Reading antibody substitutions at the surface of SdhE

The target is SdhE, the FAD assembly factor from Pseudofulvimonas gallinarii, a small protein that helps attach the FAD cofactor to succinate dehydrogenase. The binder is an antibody Fv, a VH domain paired with a VL domain, and each chain is numbered sequentially from its first residue.

Target, SdhE: MSADIGRLRWRCRRGMKELDALFNARLDALIAQGDADGLARFQRLLECEDDQLWRWCLGHQHPGDADLAAEIDALRAIHPD

Starting binder, VH and VL: VH: EVQLVESGGGLVQPGKSLKLSCEASGFTFNNYMMHWVRQAPGRGLESVAYISHDSEHIKYADAVKGRFTVSRDNAKNLLFLQMNILKSEDTAMYYCARGLLYFKYWGQGTMVTVSS VL: DIQMTQSPSSLPASLGDRVTINCQASQDIGKWLNWYQQKPGKAPKLLIYYTNRLADGVPSRFSGSGSGRDSSFTISSLESEDIGSYYCQQSNIYLLTFGPGTKLEIK

In silico complex, binder last:
């Protein structure tokens, strides 16, 4: 779990700075909740291409996979900073 | 504290150009998507353009497409709106805003009046 | 772009009233809907995001509900400081778009 968390944290840093902040905030929340299923879904999300993640976050495309759609919704709903 | 300050508004004749600036402070400007939103006198809010932190994602409202150009200088913490071929319909208060899916931080606006 | 409408466009109300403003989208936006308050001469202020979540410092008399194409905003008991214009904004699909606004007035 902790080795996986370090790898996930590294993968949150993709150069899409608007989204990187959301990825890190989401990871923090999943760790605090102890949500192992959420962490697995989050890992799958981080494996997607940057252009795809952008299109999903801006709403120009919708994930076909229900788990990825749920994670994108969670990112988009993060509390105003 | 987060601050956004617009400048560059004024009275201009139709067909002329004007360039607006928004100076950002109190946050790491190059981490955030920025927006221009306008409001004609006595009217509602209208999105004009957005620009991602690296300028790779940009879109314009149909009413301004081809006439307005949004840009940013991340080293100087400045957001710009170049407005060409101005029309009376462009008369509005122009706000800059920071946000991705909701706009928590706004400037106080700069007024642009396009009149003969 | 997603077109947004609001009803009513003008809403006279008395102090203490329960006030409801409706917002409609031209297509399904899920719960991706925000509400802003604007006082004359001021920039808009975010009140509610994601349909029903209050922004920091926003009084609990404000609430939101809805999903799909229809959303609503409610003030449970109108106070004099609530006078101003209210705008919905869809946040489902960029470019984000606003409703035309509702002007809330004391009658």

The modelled site mixes characters. Helices supply Lys17, Glu18, Leu22, Trp54, Cys57, Leu58, Asp73 and Arg76, so greasy patches lie beside charges of both signs. The tail from Ala77 to Asp81 adds exposed backbone and a final acid. VH mostly covers Lys17, Glu18, Leu22 and Trp54, VL covers Leu58, His60 and Arg76, and both reach the tail.

Structures and effects alike are computed from models of the interface; nothing here is measured in a laboratory. Each candidate changes the template, meaning the best design so far. Only a candidate predicted to bind better replaces it; after a tie or a loss, the template stays.

The first candidate carries VH S52T and VL Y49P. In the template, VH Ser52 rests against the target's Trp54, and VL Tyr49 lies on His79 and Pro80. The S52T/Y49P variant is likely to bind the target less avidly than the template. Thr52 keeps Trp54 and adds Glu18, while Pro49 only grazes His79. With contacts both gained and lost, the model does not settle which substitution matters.

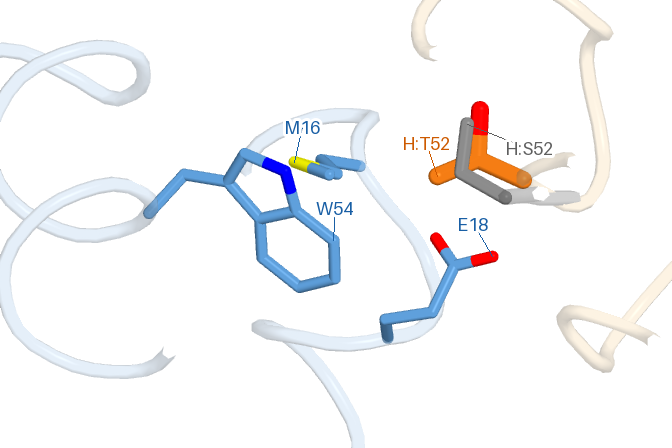
VH S52T near the target's Met16, Glu18 and Trp54, with the old side chain gray, the new one orange and the target blue. Dashes in these pictures mark polar contacts in a single prediction; only those that persist from model to model count as bonds in the text.

The next candidate pairs VL Y50K with VL Y94R. Tyr50 sits on the target's Ala77; Tyr94 packs against Leu58 and His60 and bonds to both through its backbone. Versus the template, the Y50K/Y94R variant is probably a far weaker binder. The model places neither new side chain with confidence. A likely reason is that positive charge suits the nonpolar surfaces of Ala77 and Leu58 poorly.

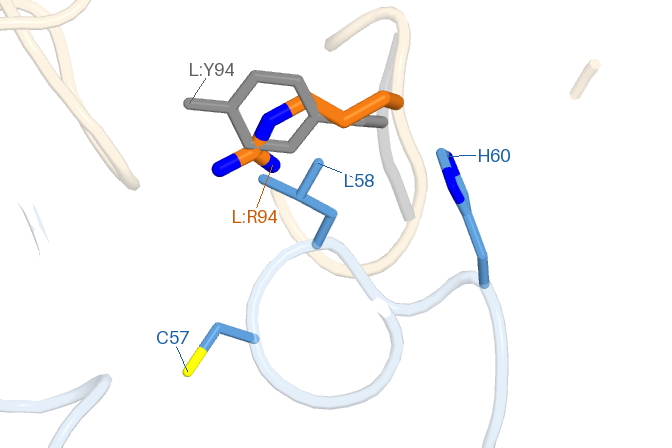
VL Y94R, laid onto the earlier design's pose, near the target's Cys57, Leu58 and His60.

VL Tyr94 changes again in the following candidate, as Y94D, alongside VH L100V. VH Leu100 packs on the target's Leu22. Against the template, the L100V/Y94D variant is predicted to lose heavily on affinity. Again neither new side chain has a trustworthy position. Aspartate puts a charge where an aromatic ring had met Leu58, which probably hurts, though the valine may share the blame.

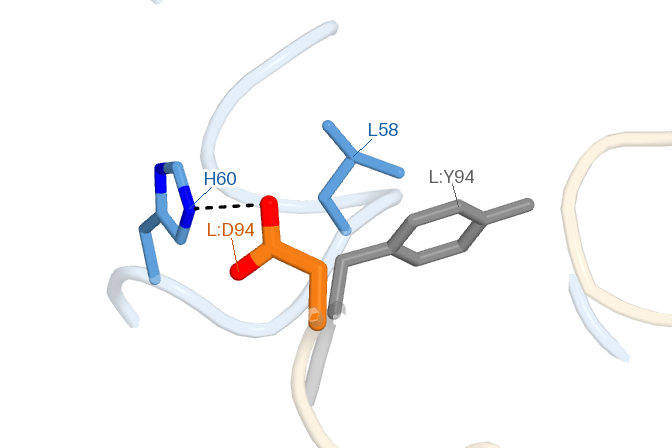
VL Y94D beside the target's Leu58 and His60.

Now VH Y105S joins VL D56L. VH Tyr105 just brushes the target's Asp81, and VL Asp56 hydrogen-bonds to His79. The Y105S/D56L variant is predicted to show greatly reduced binding to the target. Neither new residue keeps a steady contact. VH Lys104 gains a salt bridge with Asp81 and VH Asn31 a backbone bond with Glu18, yet these do not rescue the prediction, and the pair hides which loss counts.

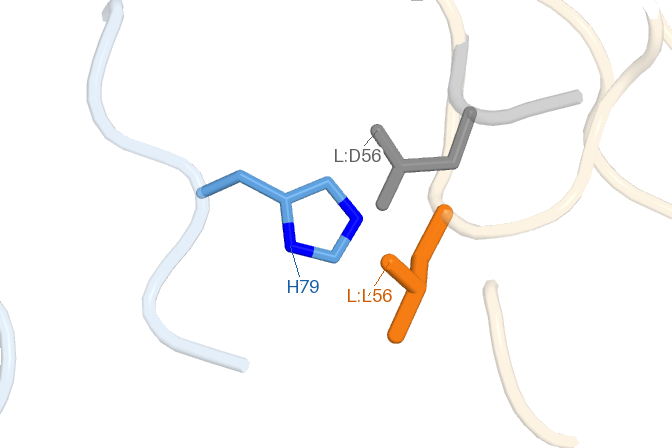
VL D56L near the target's His79.

The next candidate has VH S52N and VH L100I, at two positions that face the target's Trp54 and Leu22 respectively. Tagged S52N/L100I, the binder is now expected to bind the target more readily, and it becomes the template. Ile100 packs on Glu18, Leu22 and Trp54, whereas Asn52 only skims Met16 and Glu18. VH Asn31 gains a hydrogen bond to Lys17, and VL Tyr50 loses Ala77. The wider nonpolar contact of isoleucine is a plausible source of the gain, but the two substitutions are not separated.

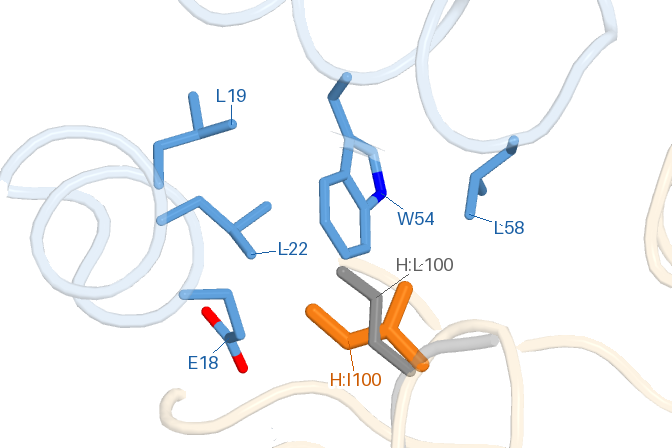
VH L100I among the target's Glu18, Leu19, Leu22, Trp54 and Leu58.

On this new template, a candidate combines VH Y32I and VH Y102L. Tyr32 grazes the target's Glu18 and Asp81; the side chain of Tyr102 hydrogen-bonds to the backbone of Ile78 and packs on His79. The Y32I/Y102L variant is likely to bind the target far less avidly than the template. Leu102 still covers His79 but cannot make the side-chain hydrogen bond, and Met33 loses its backbone bond to Glu18. Arg98 gains a salt bridge with Asp81, so the contacts alone do not identify a cause.

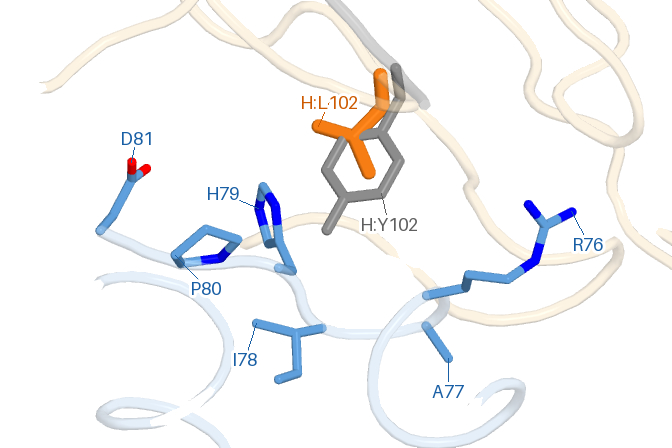
VH Y102L along the target's tail from Arg76 to Asp81.

VH R98L and VL D56F come next. Arg98's side chain hydrogen-bonds to the backbone of the target's Asp81, and Asp56 bonds to His79. Versus the template, the R98L/D56F variant is probably a far weaker binder. Both new side chains lack steady contacts, although VL Tyr50 returns to Ala77. Leucine removes a positive charge beside an acidic residue, a likely part of the loss.

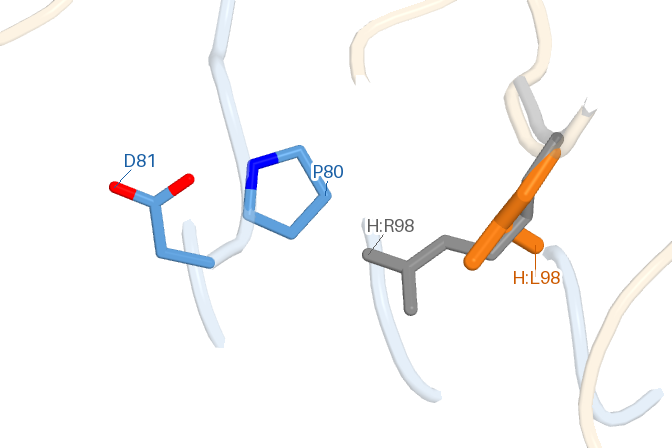
VH R98L near the target's Pro80 and Asp81.

Another candidate brings VH N52R and VL Y49F. Asn52 merely grazes the target's Met16 and Glu18, while Tyr49 packs on His79. Against the template, the N52R/Y49F variant is predicted to lose by a wide margin on affinity. Yet Arg52 packs on Glu18 and Trp54, and Phe49 covers both His79 and Pro80. The hydrogen bond from VH Asn31 to Lys17 disappears, but the listed contacts do not explain so large a fall.

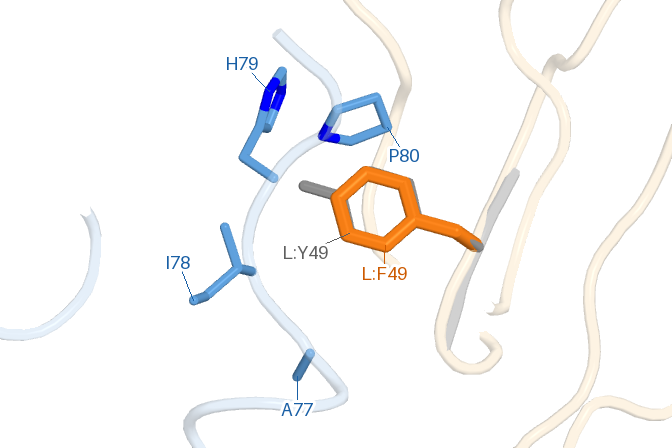
VL Y49F beside the target's Ala77, Ile78, His79 and Pro80.

VH Y102K is then paired with VL N92Q. Tyr102 holds the Ile78 backbone and His79, as before; Asn92 bonds to the target's Arg76 through both its backbone and its side chain. The Y102K/N92Q variant is predicted to show greatly reduced binding to the target. Lys102 reaches the backbones of His79 and Pro80 and also engages Asp81, while Gln92 keeps only its backbone bond. Losing the side-chain bond to Arg76 may contribute, but the many new contacts leave the result largely unexplained.

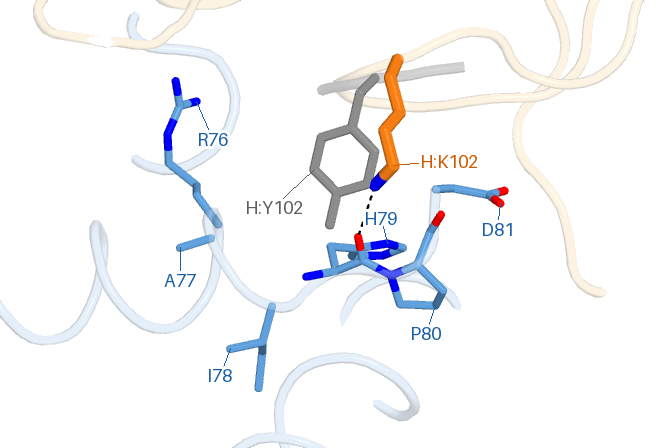
VH Y102K along the target's tail from Arg76 to Asp81.

In the next candidate, VH N30D accompanies VH Y102F. Asn30 skims the target's Lys17, and Tyr102 has the same tail contacts as before. Tagged N30D/Y102F, the binder is expected to bind the target much as before. Asp30 forms a salt bridge with Lys17, as opposite charges allow, while Phe102 keeps His79 without the hydrogen bond to Ile78. The gain may offset the loss, or both may be small.

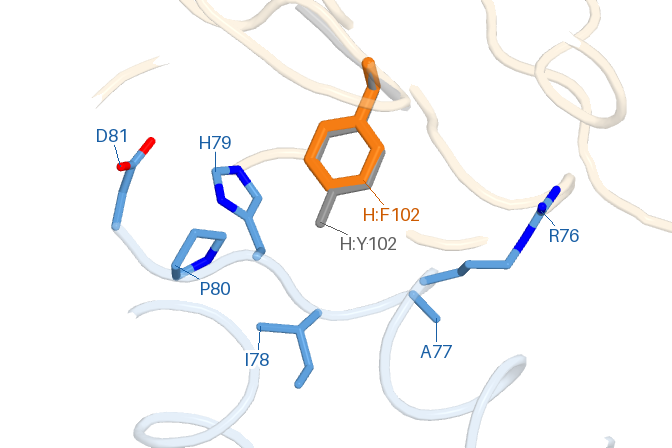
VH Y102F along the target's tail from Arg76 to Asp81.

VH R98Y and VH Y102N follow, altering the residues that hold the backbones of the target's Asp81 and Ile78. The R98Y/Y102N variant is likely to bind the target far less avidly than the template. Tyr98 preserves the hydrogen bond to Asp81's backbone, and Asn102 makes one to His79, but Asn31 lets go of Lys17. Since one bond to Asp81 survives, the missing positive charge at position 98 may matter in its own right.

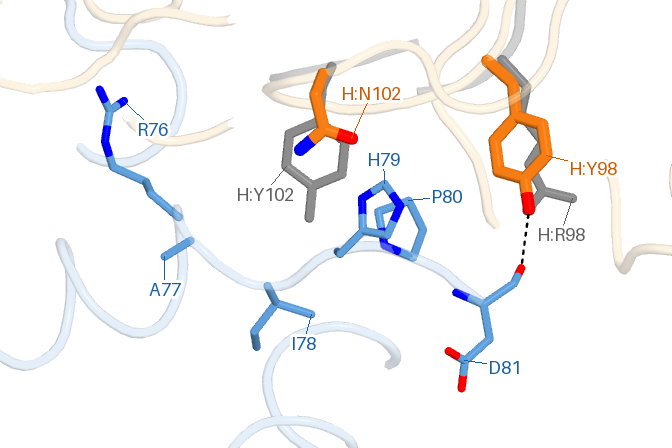
VH R98Y and Y102N near the target's tail from Arg76 to Asp81.

VH R98L returns in a different pairing, with VL R53K. The side chain of VL Arg53 hydrogen-bonds to the backbone of the target's Ala77. Versus the template, the R98L/R53K variant is probably a far weaker binder. Neither Leu98 nor Lys53 holds a steady contact, and Ile100 no longer packs on Glu18. Loss of charge beside Asp81 is again a reasonable suspect, with the lost bond to Ala77 as another.

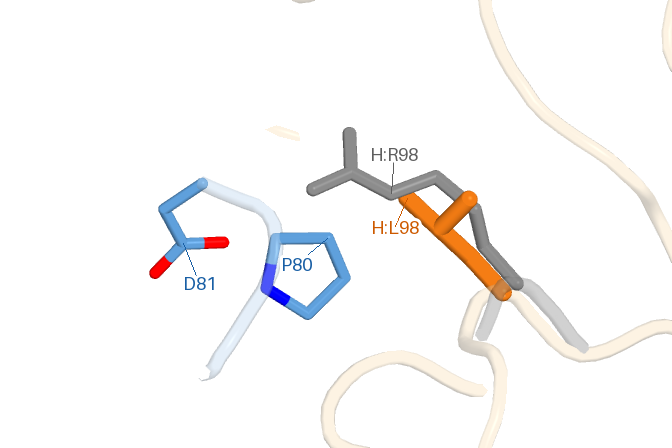
VH R98L near the target's Pro80 and Asp81, here in the company of VL R53K.

The next candidate holds VH H57R and VH L101Y. His57 packs on the target's Trp54, and Leu101 on Arg76. Against the template, the H57R/L101Y variant is predicted to tie on affinity. Arg57 adds Met16 and a salt bridge with Asp51; Tyr101 spreads over Leu22, Cys57 and Arg76 and hydrogen-bonds to the backbone of Cys57. Polar groups give up water to make such contacts, which may cancel the benefit.

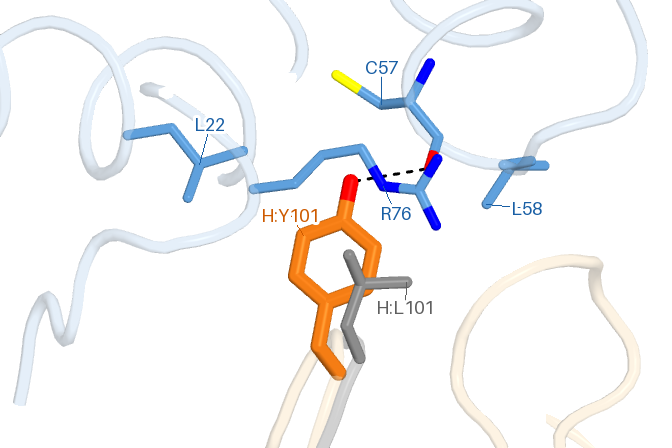
VH L101Y among the target's Leu22, Cys57, Leu58 and Arg76.

VH Y102Q and VL I93E come together next. Tyr102 still holds Ile78's backbone and His79, while Ile93 lightly touches the target's Leu58, Gly59 and His60. The Y102Q/I93E variant is predicted to show essentially unchanged binding to the target. Gln102 shifts to Pro80 without the bond to Ile78, and Glu93 rests on Gly59. Neither original contact appears indispensable in this pairing.

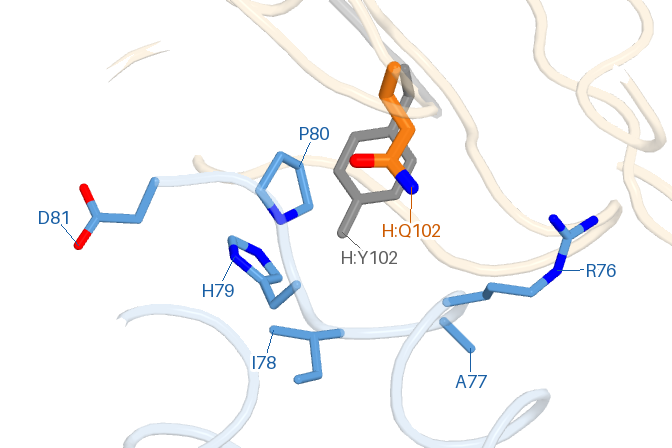
VH Y102Q along the target's tail from Arg76 to Asp81.

VH H57S and VH I100H alter two residues that share the target's Trp54; Ile100 also covers Glu18 and Leu22. Tagged H57S/I100H, the binder is now expected to bind the target far less readily. The modelled pose itself changes, with His100 against Trp10, Arg13 and Arg14 and Ser57 bonded to Arg13. Histidine is more polar than isoleucine and probably suits the Leu22 and Trp54 surface less well.

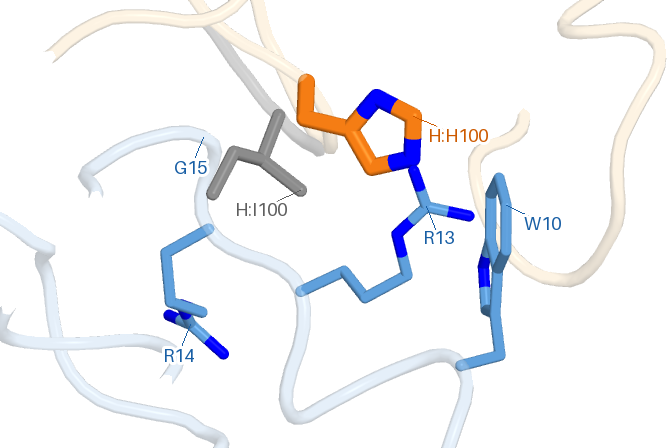
VH I100H near the target's Trp10, Arg13, Arg14 and Gly15, with the old binder laid onto the new pose.

VH L101Y appears again, now with VL D56L. The template has Leu101 on the target's Arg76 and Asp56 bonded to His79. The L101Y/D56L variant is likely to bind the target about as well as the template. Tyr101 again covers Leu22, Cys57 and Arg76 and bonds to Cys57's backbone, while Leu56 touches nothing steadily. The tyrosine may compensate for the lost bond to His79, or that bond may be worth little.

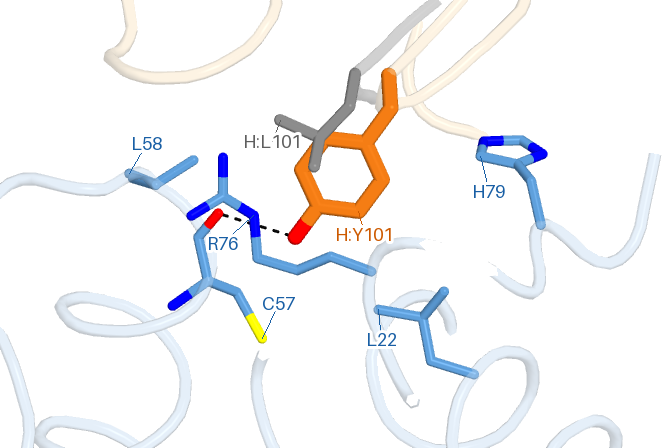
VH L101Y near the target's Leu22, Cys57, Leu58, Arg76 and His79.

The following candidate has VH L101F and VL W32F. VL Trp32 packs on the target's Asp73, Arg76 and Ala77, and VH Leu101 on Arg76. Versus the template, the L101F/W32F variant is probably the stronger binder, and it becomes the new template. Phe101 covers Leu22, Cys57 and Arg76; Phe32 keeps Asp73 and Arg76, and VL Tyr50 regains Ala77. A nonpolar ring reaching Leu22 is a likely help, though the share owed to W32F is unknown.

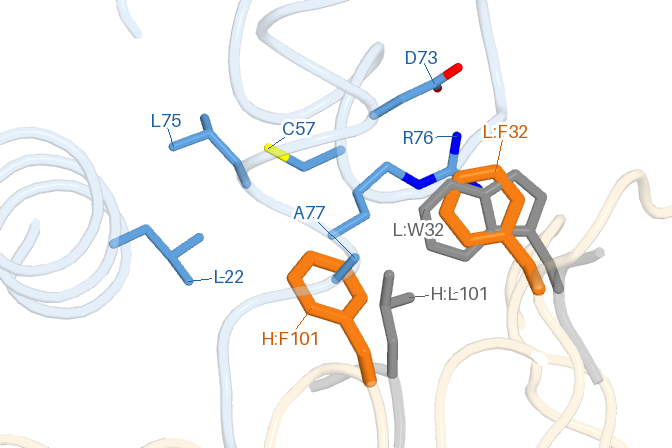
VH L101F and VL W32F around the target's Leu22, Cys57, Asp73, Leu75, Arg76 and Ala77.

The last candidate combines VH F101Y with VL Y49S. Phe101 covers the target's Leu22, Cys57 and Arg76; Tyr49 packs on His79 and Pro80. Against the template, the F101Y/Y49S variant is predicted to tie on affinity. Tyr101 adds His79 and a hydrogen bond to Cys57's backbone, but Ser49 makes no steady contact, and Asn31 loses its bond to Lys17. Gains and losses may simply balance.

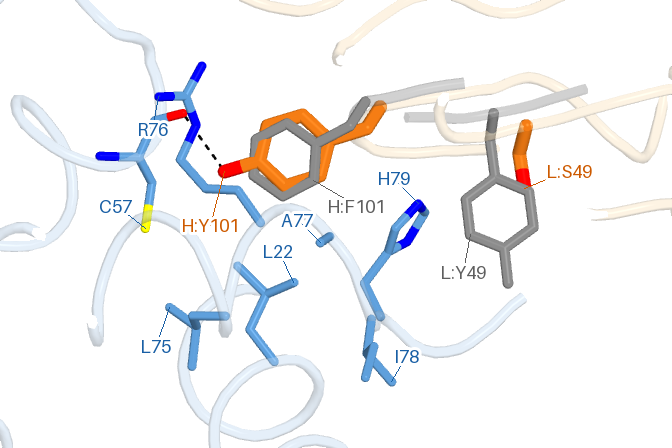
VH F101Y and VL Y49S near the target's Leu22, Cys57, Leu75, Arg76, Ala77, Ile78 and His79.

The overall best is therefore the template carrying VH S52N, L100I and L101F with VL W32F, predicted to bind far better than the starting design.

Final binder, VH and VL: VH: EVQLVESGGGLVQPGKSLKLSCEASGFTFNNYMMHWVRQAPGRGLESVAYINHDSEHIKYADAVKGRFTVSRDNAKNLLFLQMNILKSEDTAMYYCARGIFYFKYWGQGTMVTVSS VL: DIQMTQSPSSLPASLGDRVTINCQASQDIGKFLNWYQQKPGKAPKLLIYYTNRLADGVPSRFSGSGSGRDSSFTISSLESEDIGSYYCQQSNIYLLTFGPGTKLEIK

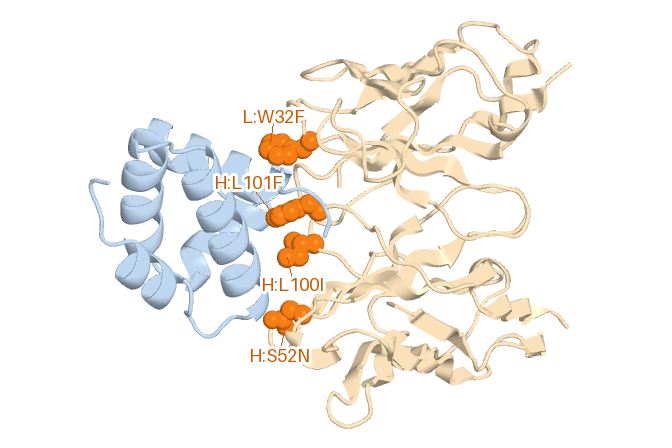
The whole final complex, with the target pale blue, the binder pale orange and the side chains that differ from the start as orange spheres.

What does this target want from a binder? The predictions favor nonpolar side chains at the center of VH: isoleucine at 100, over Leu22 and Trp54, and phenylalanine at 101, over Leu22, Cys57 and Arg76. Tyrosine at 101 is tolerated but never predicted to improve matters. Histidine at 100 is best avoided, with the caution that it was tried only alongside H57S.

At the tail, the predictions favor arginine at VH 98, beside the acidic Asp81. Leucine and tyrosine there always accompany large predicted losses, though never alone. VH 102 is less clear: phenylalanine and glutamine appear in ties, while leucine, lysine and asparagine appear in heavy losses, so keeping tyrosine is the cautious choice.

On VL, Tyr94 belongs against Leu58 and His60, and charge of either sign looks unwelcome. Asn92, which bonds to Arg76, and Arg53, which bonds to Ala77's backbone, are sensible to keep, though each was tested only once and in company. Positions 49 and 56 give mixed results, so their contacts with His79 look useful at most. At VH 52, asparagine sits in the best design, while threonine and arginine appear only in predicted losses.

The broader lesson is that counting contacts is not enough. Several candidates gain contacts and are still predicted to bind no better, or much worse. What the predictions favor is nonpolar side chains on the greasy center, a positive charge beside Asp81, and few disturbances to the bonds around them.